Client: The target is a beta-hydroxyacyl-ACP dehydratase from an unclassified Candidatus Omnitrophota bacterium, with this sequence: MRWDLIDRFEVLKKGEYSRAKKHFTGKEDFFSEHFSGQPLVPEPLFIEMIAQTGGVLLGLGIDFKKEVILAKVAKARFFRPVAPPCHFTVEALIDEQREEGAWISGTIKLEDTPVAEATLLLVTMDSLTGGKNGRIVFNDTFLRHFDVYQVARMSEVLK

The starting design is a 92-residue minibinder: GKEERIKKSIRKLFREITEKASEIRRLNPRAPDSFDETMVKVVNLFMETLNLFHMFRNGEGSLEEIEKRMKEILKELKKIEKEMLKEIKKNQ

In silico complex, binder last:
Amino acid sequence: MRWDLIDRFEVLKKGEYSRAKKHFTGKEDFFSEHFSGQPLVPEPLFIEMIAQTGGVLLGLGIDFKKEVILAKVAKARFFRPVAPPCHFTVEALIDEQREEGAWISGTIKLEDTPVAEATLLLVTMDSLTGGKNGRIVFNDTFLRHFDVYQVARMSEVLK
Amino acid sequence: GKEERIKKSIRKLFREITEKASEIRRLNPRAPDSFDETMVKVVNLFMETLNLFHMFRNGEGSLEEIEKRMKEILKELKKIEKEMLKEIKKNQ
Repeated sequence: MRWDLIDRFEVLKKGEYSRAKKHFTGKEDFFSEHFSGQPLVPEPLFIEMIAQTGGVLLGLGIDFKKEVILAKVAKARFFRPVAPPCHFTVEALIDEQREEGAWISGTIKLEDTPVAEATLLLVTMDSLTGGKNGRIVFNDTFLRHFDVYQVARMSEVLK
Repeated sequence: GKEERIKKSIRKLFREITEKASEIRRLNPRAPDSFDETMVKVVNLFMETLNLFHMFRNGEGSLEEIEKRMKEILKELKKIEKEMLKEIKKNQ
């Protein structure tokens, strides 16, 4: 389920910046039940989209040797409701990086119009039994599906 | 029957949880920074709801257990919202 929130990564500049794309058709399960009869993208999904887009950057920096954990959601803003079908550009920027994690600034745009932004604290930690909520999973299947290392390699050549 | 009542309840719960999570998200900029960790919990509860709803739509798992867990999630979200509103009002 979490993988359904990103279609592809276009740019992965390790330690710096990422850009991803997501298309919601309106046929996704979570659109089938809505109060108003016109489904809207649930706002918490924007936070998860930013978390995945920024989390892969942090994961790349540690060669995915540790778990990436969403630890805090700060300064989340939602500028307007969005109905499907919709095509999003999701961007994440590493603001402040430390040994155990990073602050990430994320934005989501519909075409060129901002629709959401958030500042997230992502942390890295060794795998723990009974780990806390907020774990972002980047297993081998994820890495192959999104071709993460190839995108990262191409991102260094182009910029 | 009972099965149809539970299915109707699950659909209603999904709508209520979705709306409540969105309302909480809109409150966050006005709430103290101490809620920044709590907002992680809100996102995770919503993502769990999506998984439960997917199970429901695909006939996976127990309808009774899905409904029960979604009721717990909604209750927890309402508790979080109440706590946020209380703290926002203290700072006005």

How does it sit?

Consultant: Two helices make the contacts. The first lies against the target's Phe30, Glu33, Phe35 and Pro42, reaching Glu43 and Phe78. The second runs from the target strand at Leu70 to Ala74, across Pro44, Leu45 and Ile47, to Asp29. All structures and outcomes here are computed, not measured in a laboratory. Each variant is compared with the template, the best design so far.

Client: What happens with valine 43 to arginine and arginine 57 to tyrosine, both in the second helix?

Consultant: That variant is a far poorer predicted binder, and the model cannot place it reliably. Val43 rests on target Ile47, a hydrophobic spot ill suited to a long, charged side chain. Arg57 touches target Asp29 and hydrogen-bonds to Ser32. Either edit could be responsible.

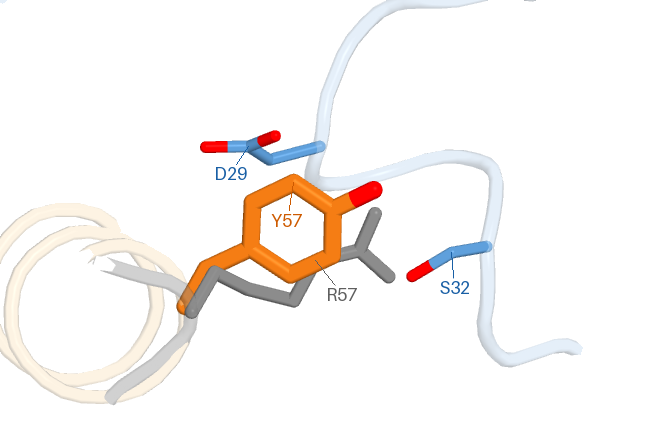
Arginine 57 to tyrosine near target Asp29 and Ser32, with the variant laid onto the earlier pose; the old side chain is gray, the new orange and target residues blue. The close-ups each come from a single predicted structure, whose polar contacts are dashed; the description keeps to bonds found in a majority of the models.

Client: And leucine 50 to asparagine, on the same helix?

Consultant: It is predicted to impair binding severely, again leaving no dependable pose. Leu50 lies against target Phe30 and Leu45, where a polar amide would probably give up water without finding hydrogen-bond partners.

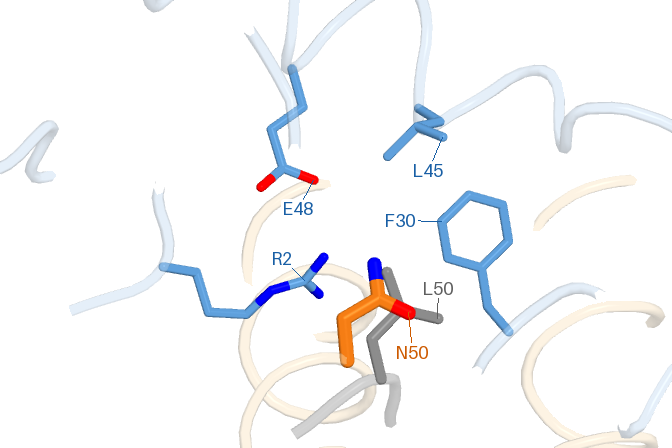
Leucine 50 to asparagine, with target Arg2, Phe30, Leu45 and Glu48.

Client: What about arginine 15 to histidine, in the first helix?

Consultant: Predicted binding hardly changes. Arg15 touches target Glu33, His34 and Phe35 and forms a salt bridge with Glu33; histidine keeps only Phe35. The binder's Arg57 picks up a bridge to Glu33, which may compensate.

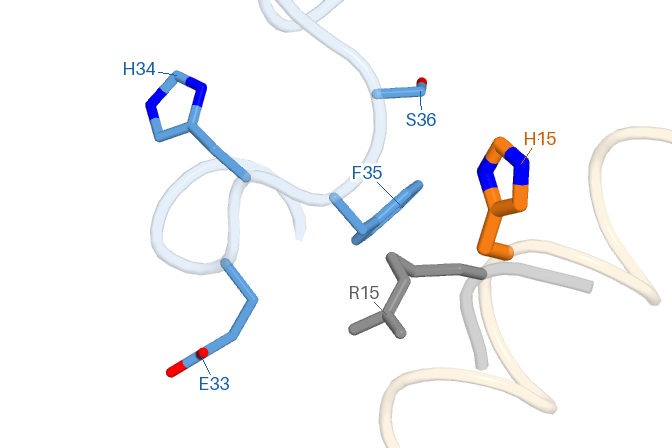
Arginine 15 to histidine, with target Glu33, His34, Phe35 and Ser36.

Client: Does arginine 30 to glutamine matter?

Consultant: By the model, it is about as likely to bind. Neither side chain makes lasting contact with the target. A hydrogen bond appears elsewhere, from binder Asn51 to target Trp3, without evident benefit.

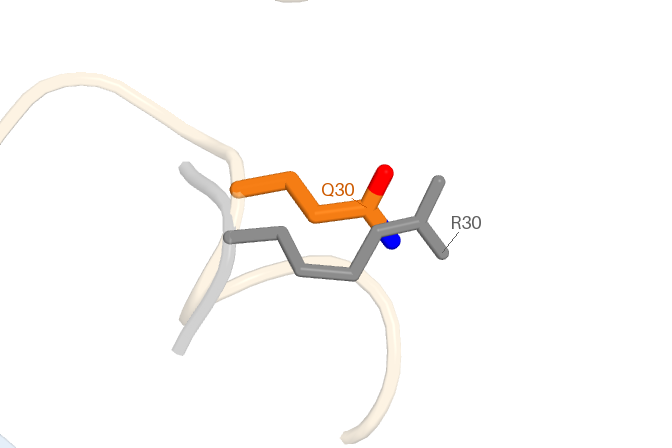
Arginine 30 to glutamine, with no target residue close enough to draw.

Client: Suppose we pair aspartate 36 to tryptophan with phenylalanine 46 to glutamine.

Consultant: The pair is much less likely to bind, by the model, and its placement is uncertain. Asp36 lies along target Lys72, Val73 and Ala74, with a backbone-to-backbone hydrogen bond to Val73. Phe46 covers target Pro42, Pro44 and Leu45. Added bulk at the strand and lost hydrophobic cover are both plausible causes.

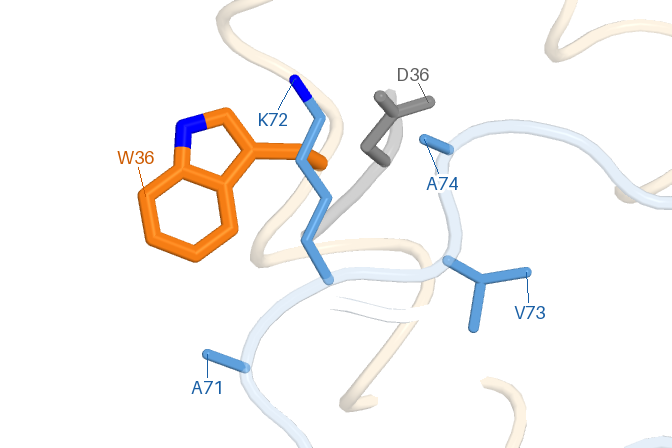
Aspartate 36 to tryptophan, with target Ala71, Lys72, Val73 and Ala74.

Client: How about arginine 15 to phenylalanine with asparagine 51 to phenylalanine?

Consultant: This is a poorer predicted binder. Phe15 keeps only target Phe35, and binder Phe14 slips off Glu33. Position 51 trades a glancing touch on target Met1 for one on Trp3. His15 loses the same contacts harmlessly, so the cost may come from Phe51, or from having no replacement salt bridge.

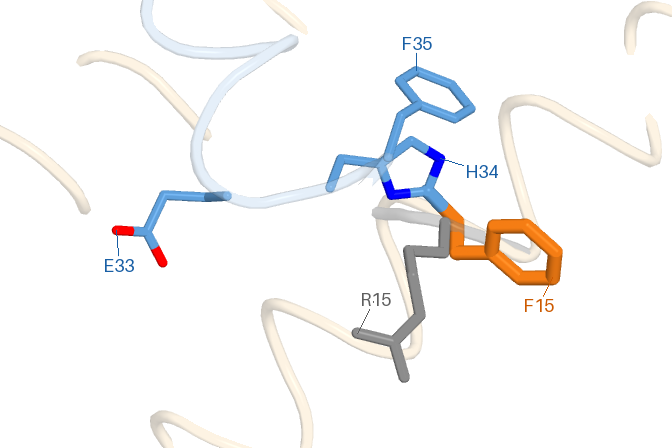
Arginine 15 to phenylalanine, with target Glu33, His34 and Phe35.

Client: And aspartate 36 to tyrosine alone?

Consultant: It is predicted to impair binding. Tyrosine keeps the strand contacts and the backbone bond to target Val73, while binder Ser22 and Arg25 even gain contact with target Glu43 and Ile47, respectively. The contacts don't explain the loss, though a negative charge may suit the neighborhood of target Lys72.

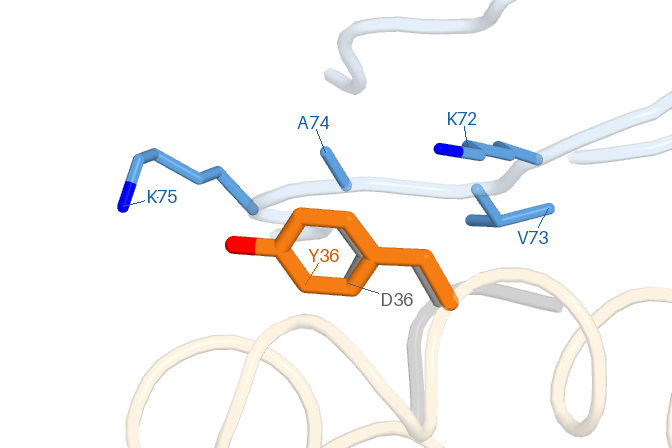
Aspartate 36 to tyrosine, with target Lys72, Val73, Ala74 and Lys75.

Client: What do serine 22 to asparagine and asparagine 44 to aspartate do, one in each helix?

Consultant: Together they are predicted to improve binding, and this variant becomes the template. Ser22 only grazes target Glu43 and Pro44, whereas the longer Asn22 rests on Glu43 and hydrogen-bonds to its backbone. Asn44 brushes target Arg2, Asn133 and Gly134; Asp44 settles against Asn133 and hydrogen-bonds to the Gly134 backbone. Binder Arg57 also gains a salt bridge to target Asp29. Firmer polar contacts may explain the gain, but this variant cannot divide the credit.

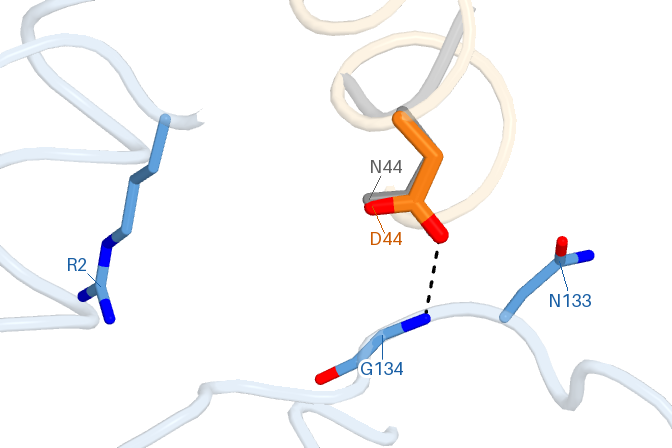
Asparagine 44 to aspartate, with target Arg2, Asn133 and Gly134.

Client: On that template, what about methionine 55 to lysine?

Consultant: The prediction stays level. Although it belongs to the second helix, this position has no consistent target contact with either side chain, so the added charge probably just meets water.

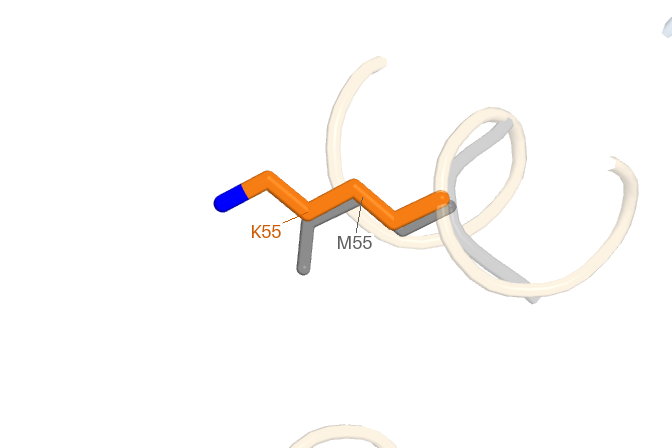
Methionine 55 to lysine, with no target residue close enough to draw.

Client: And phenylalanine 14 to leucine?

Consultant: It is a comparable predicted binder. Leucine touches target Phe30 and Glu33 just as phenylalanine does, suggesting that an aromatic ring is optional. The salt bridge from binder Arg57 to target Asp29 disappears at no apparent cost.

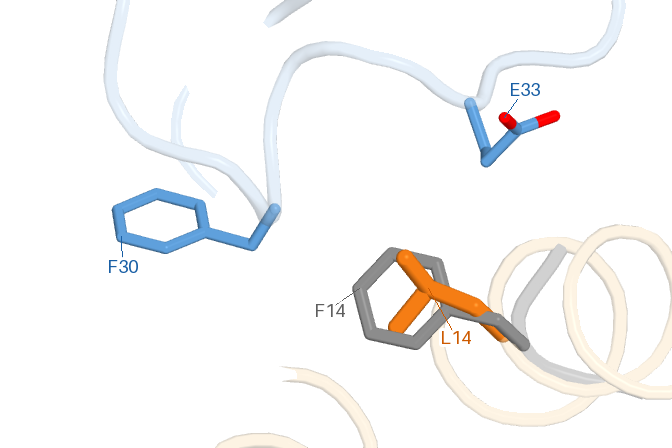
Phenylalanine 14 to leucine, with target Phe30 and Glu33.

Client: What of asparagine 22 to phenylalanine with asparagine 51 to lysine?

Consultant: The model makes that variant less likely to bind. Phe22 reaches target Phe35 and Glu43 but cannot form the side-chain hydrogen bond. Lys51 loses the template's bond to target Trp3. The first helix's contacts also rearrange: Thr18 moves from target Pro42 to Phe35, Arg25 loses its bond to the target's Ala76 backbone, and Arg26 loses its salt bridge to target Glu43. The bulky ring may be disturbing its neighbors, though neither edit is isolated.

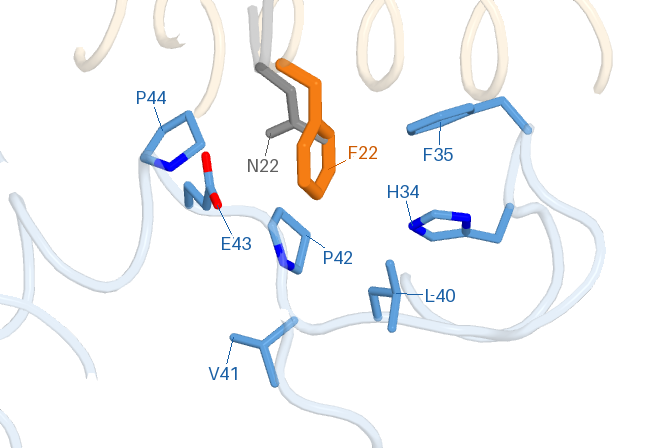
Asparagine 22 to phenylalanine, with target His34, Phe35 and Leu40 to Pro44.

Client: How does valine 40 to tyrosine fare?

Consultant: It is predicted to impair binding sharply. Val40 nestles against target Leu70, Ala71, Lys72 and Asn133, and tyrosine retains all but Lys72. That modest change hardly accounts for so large a drop; the ring may be too big for the helix to sit snugly against the strand.

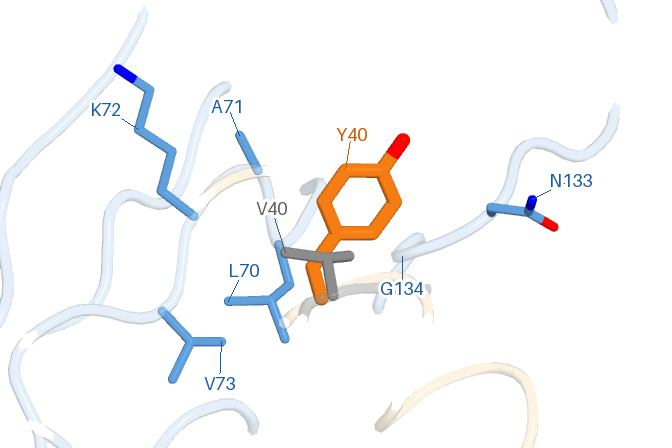
Valine 40 to tyrosine, with target Leu70 to Val73, Asn133 and Gly134.

Client: And arginine 25 to leucine, in the first helix?

Consultant: This is a better predicted binder and takes over as the template, keeping Asn22 and Asp44. Arg25 forms a salt bridge with target Glu43, bonds to the Ala76 backbone and touches Phe78. Leucine gives up those polar links and lies against Pro44 and Phe78, while binder Asn28 gains contact with Ala76. A compact hydrophobic side chain seems to suit those nonpolar rings better, even though binder Val40, Met47 and Leu50 lose touch with target Asn133, Leu5 and Leu45, respectively.

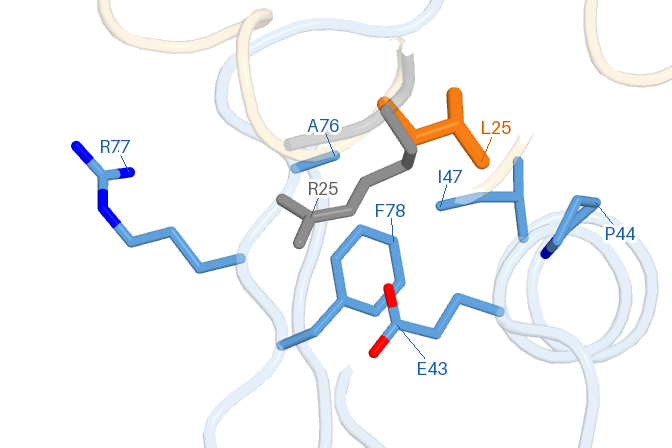
Arginine 25 to leucine, with target Glu43, Pro44, Ile47, Ala76, Arg77 and Phe78.

Client: What about arginine 11 to leucine with phenylalanine 14 to methionine?

Consultant: Those edits make a poorer predicted binder. Leu11 adds target Phe30 to its Glu33 contact, while Met14 keeps Phe30 but loses Glu33. Farther along, binder Asn22 leaves target Glu43 and Leu25 leaves Pro44. The helix may be shifting, and a new salt bridge from binder Lys7 to target Glu33 does not make up for it.

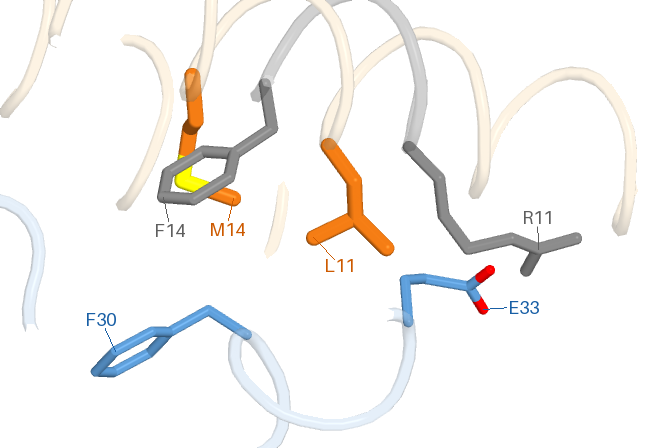
Arginine 11 to leucine and phenylalanine 14 to methionine near target Phe30 and Glu33, with the old binder laid onto the new pose.

Client: And phenylalanine 14 to leucine, now with asparagine 51 to serine?

Consultant: Predicted binding is essentially unchanged. Leu14 stays on target Phe30 and exchanges Glu33 for His34. Ser51 drops the hydrogen bond to target Trp3, so that bond looks dispensable, although binder Arg57 gains a possibly offsetting salt bridge to target Glu33.

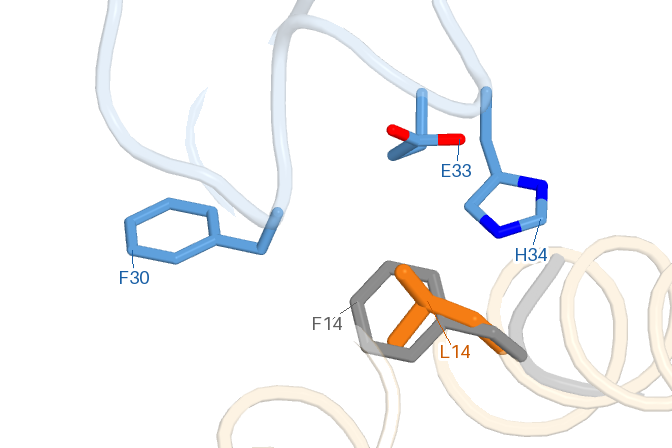
Phenylalanine 14 to leucine, with target Phe30, Glu33 and His34.

Client: What follows from aspartate 36 to glutamate with leucine 50 to alanine?

Consultant: The variant is neither more nor less likely to bind, by the model. Glu36 preserves the charge, the strand contacts and the backbone bond to target Val73. Leu50 touches target Trp3 and Phe30 in this template, and alanine keeps only Trp3. The trouble with Asn50 may therefore be polarity more than lost bulk, though the template differs and a second edit is present.

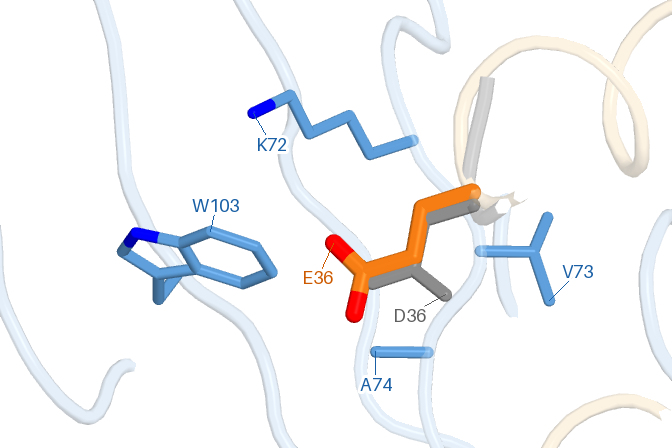
Aspartate 36 to glutamate, with target Lys72, Val73, Ala74 and Trp103.

Client: What if we reverse an earlier edit, with asparagine 22 to serine?

Consultant: It is a similar predicted binder. Serine still touches target Glu43 but loses the backbone hydrogen bond. This hints that Asp44 supplies the earlier paired gain, although Leu25 may have changed how much position 22 matters.

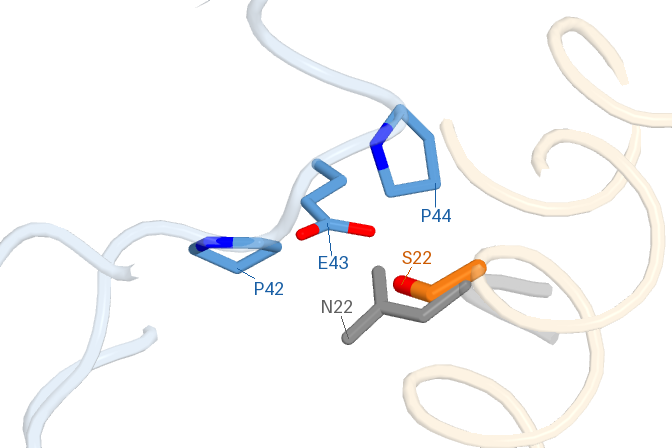
Asparagine 22 to serine, with target Pro42, Glu43 and Pro44.

Client: Which design is best overall?

Consultant: The template carrying serine 22 to asparagine, arginine 25 to leucine and asparagine 44 to aspartate. It is a far better predicted binder than the start, with a confidently modelled interface. Its sequence is: GKEERIKKSIRKLFREITEKANEILRLNPRAPDSFDETMVKVVDLFMETLNLFHMFRNGEGSLEEIEKRMKEILKELKKIEKEMLKEIKKNQ

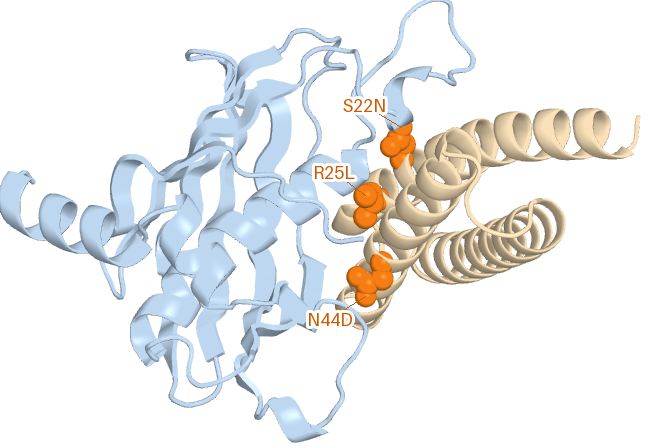
The final complex, with the target pale blue, the binder pale orange and side chains that differ from the start as orange spheres.

Client: So what does this target want from a binder?

Consultant: The predictions favor a closely fitted hydrophobic center with polar edges. On the binder, that means leucine at 25 against target Pro44 and Phe78, a small side chain like valine at 40 against the strand, and nonpolar residues at 14 and 50 near target Phe30. Val43 and Phe46 cover the target's Pro42 to Ile47 region and look worth keeping, though each is changed only in a pair.

At the edges, they favor an acidic residue at binder position 36, whose backbone bonds to target Val73, a small polar one at 22, and probably aspartate at 44. Arginines at 15, 26 and 57 meet target Glu33, Glu43 and Asp29, respectively, but the bridges from 15 and 57 appear individually expendable. Binder positions 30 and 55 tolerate the edits tried. The predictions argue against large aromatic rings at 36 and 40, and possibly 22, and against polar groups in the hydrophobic center.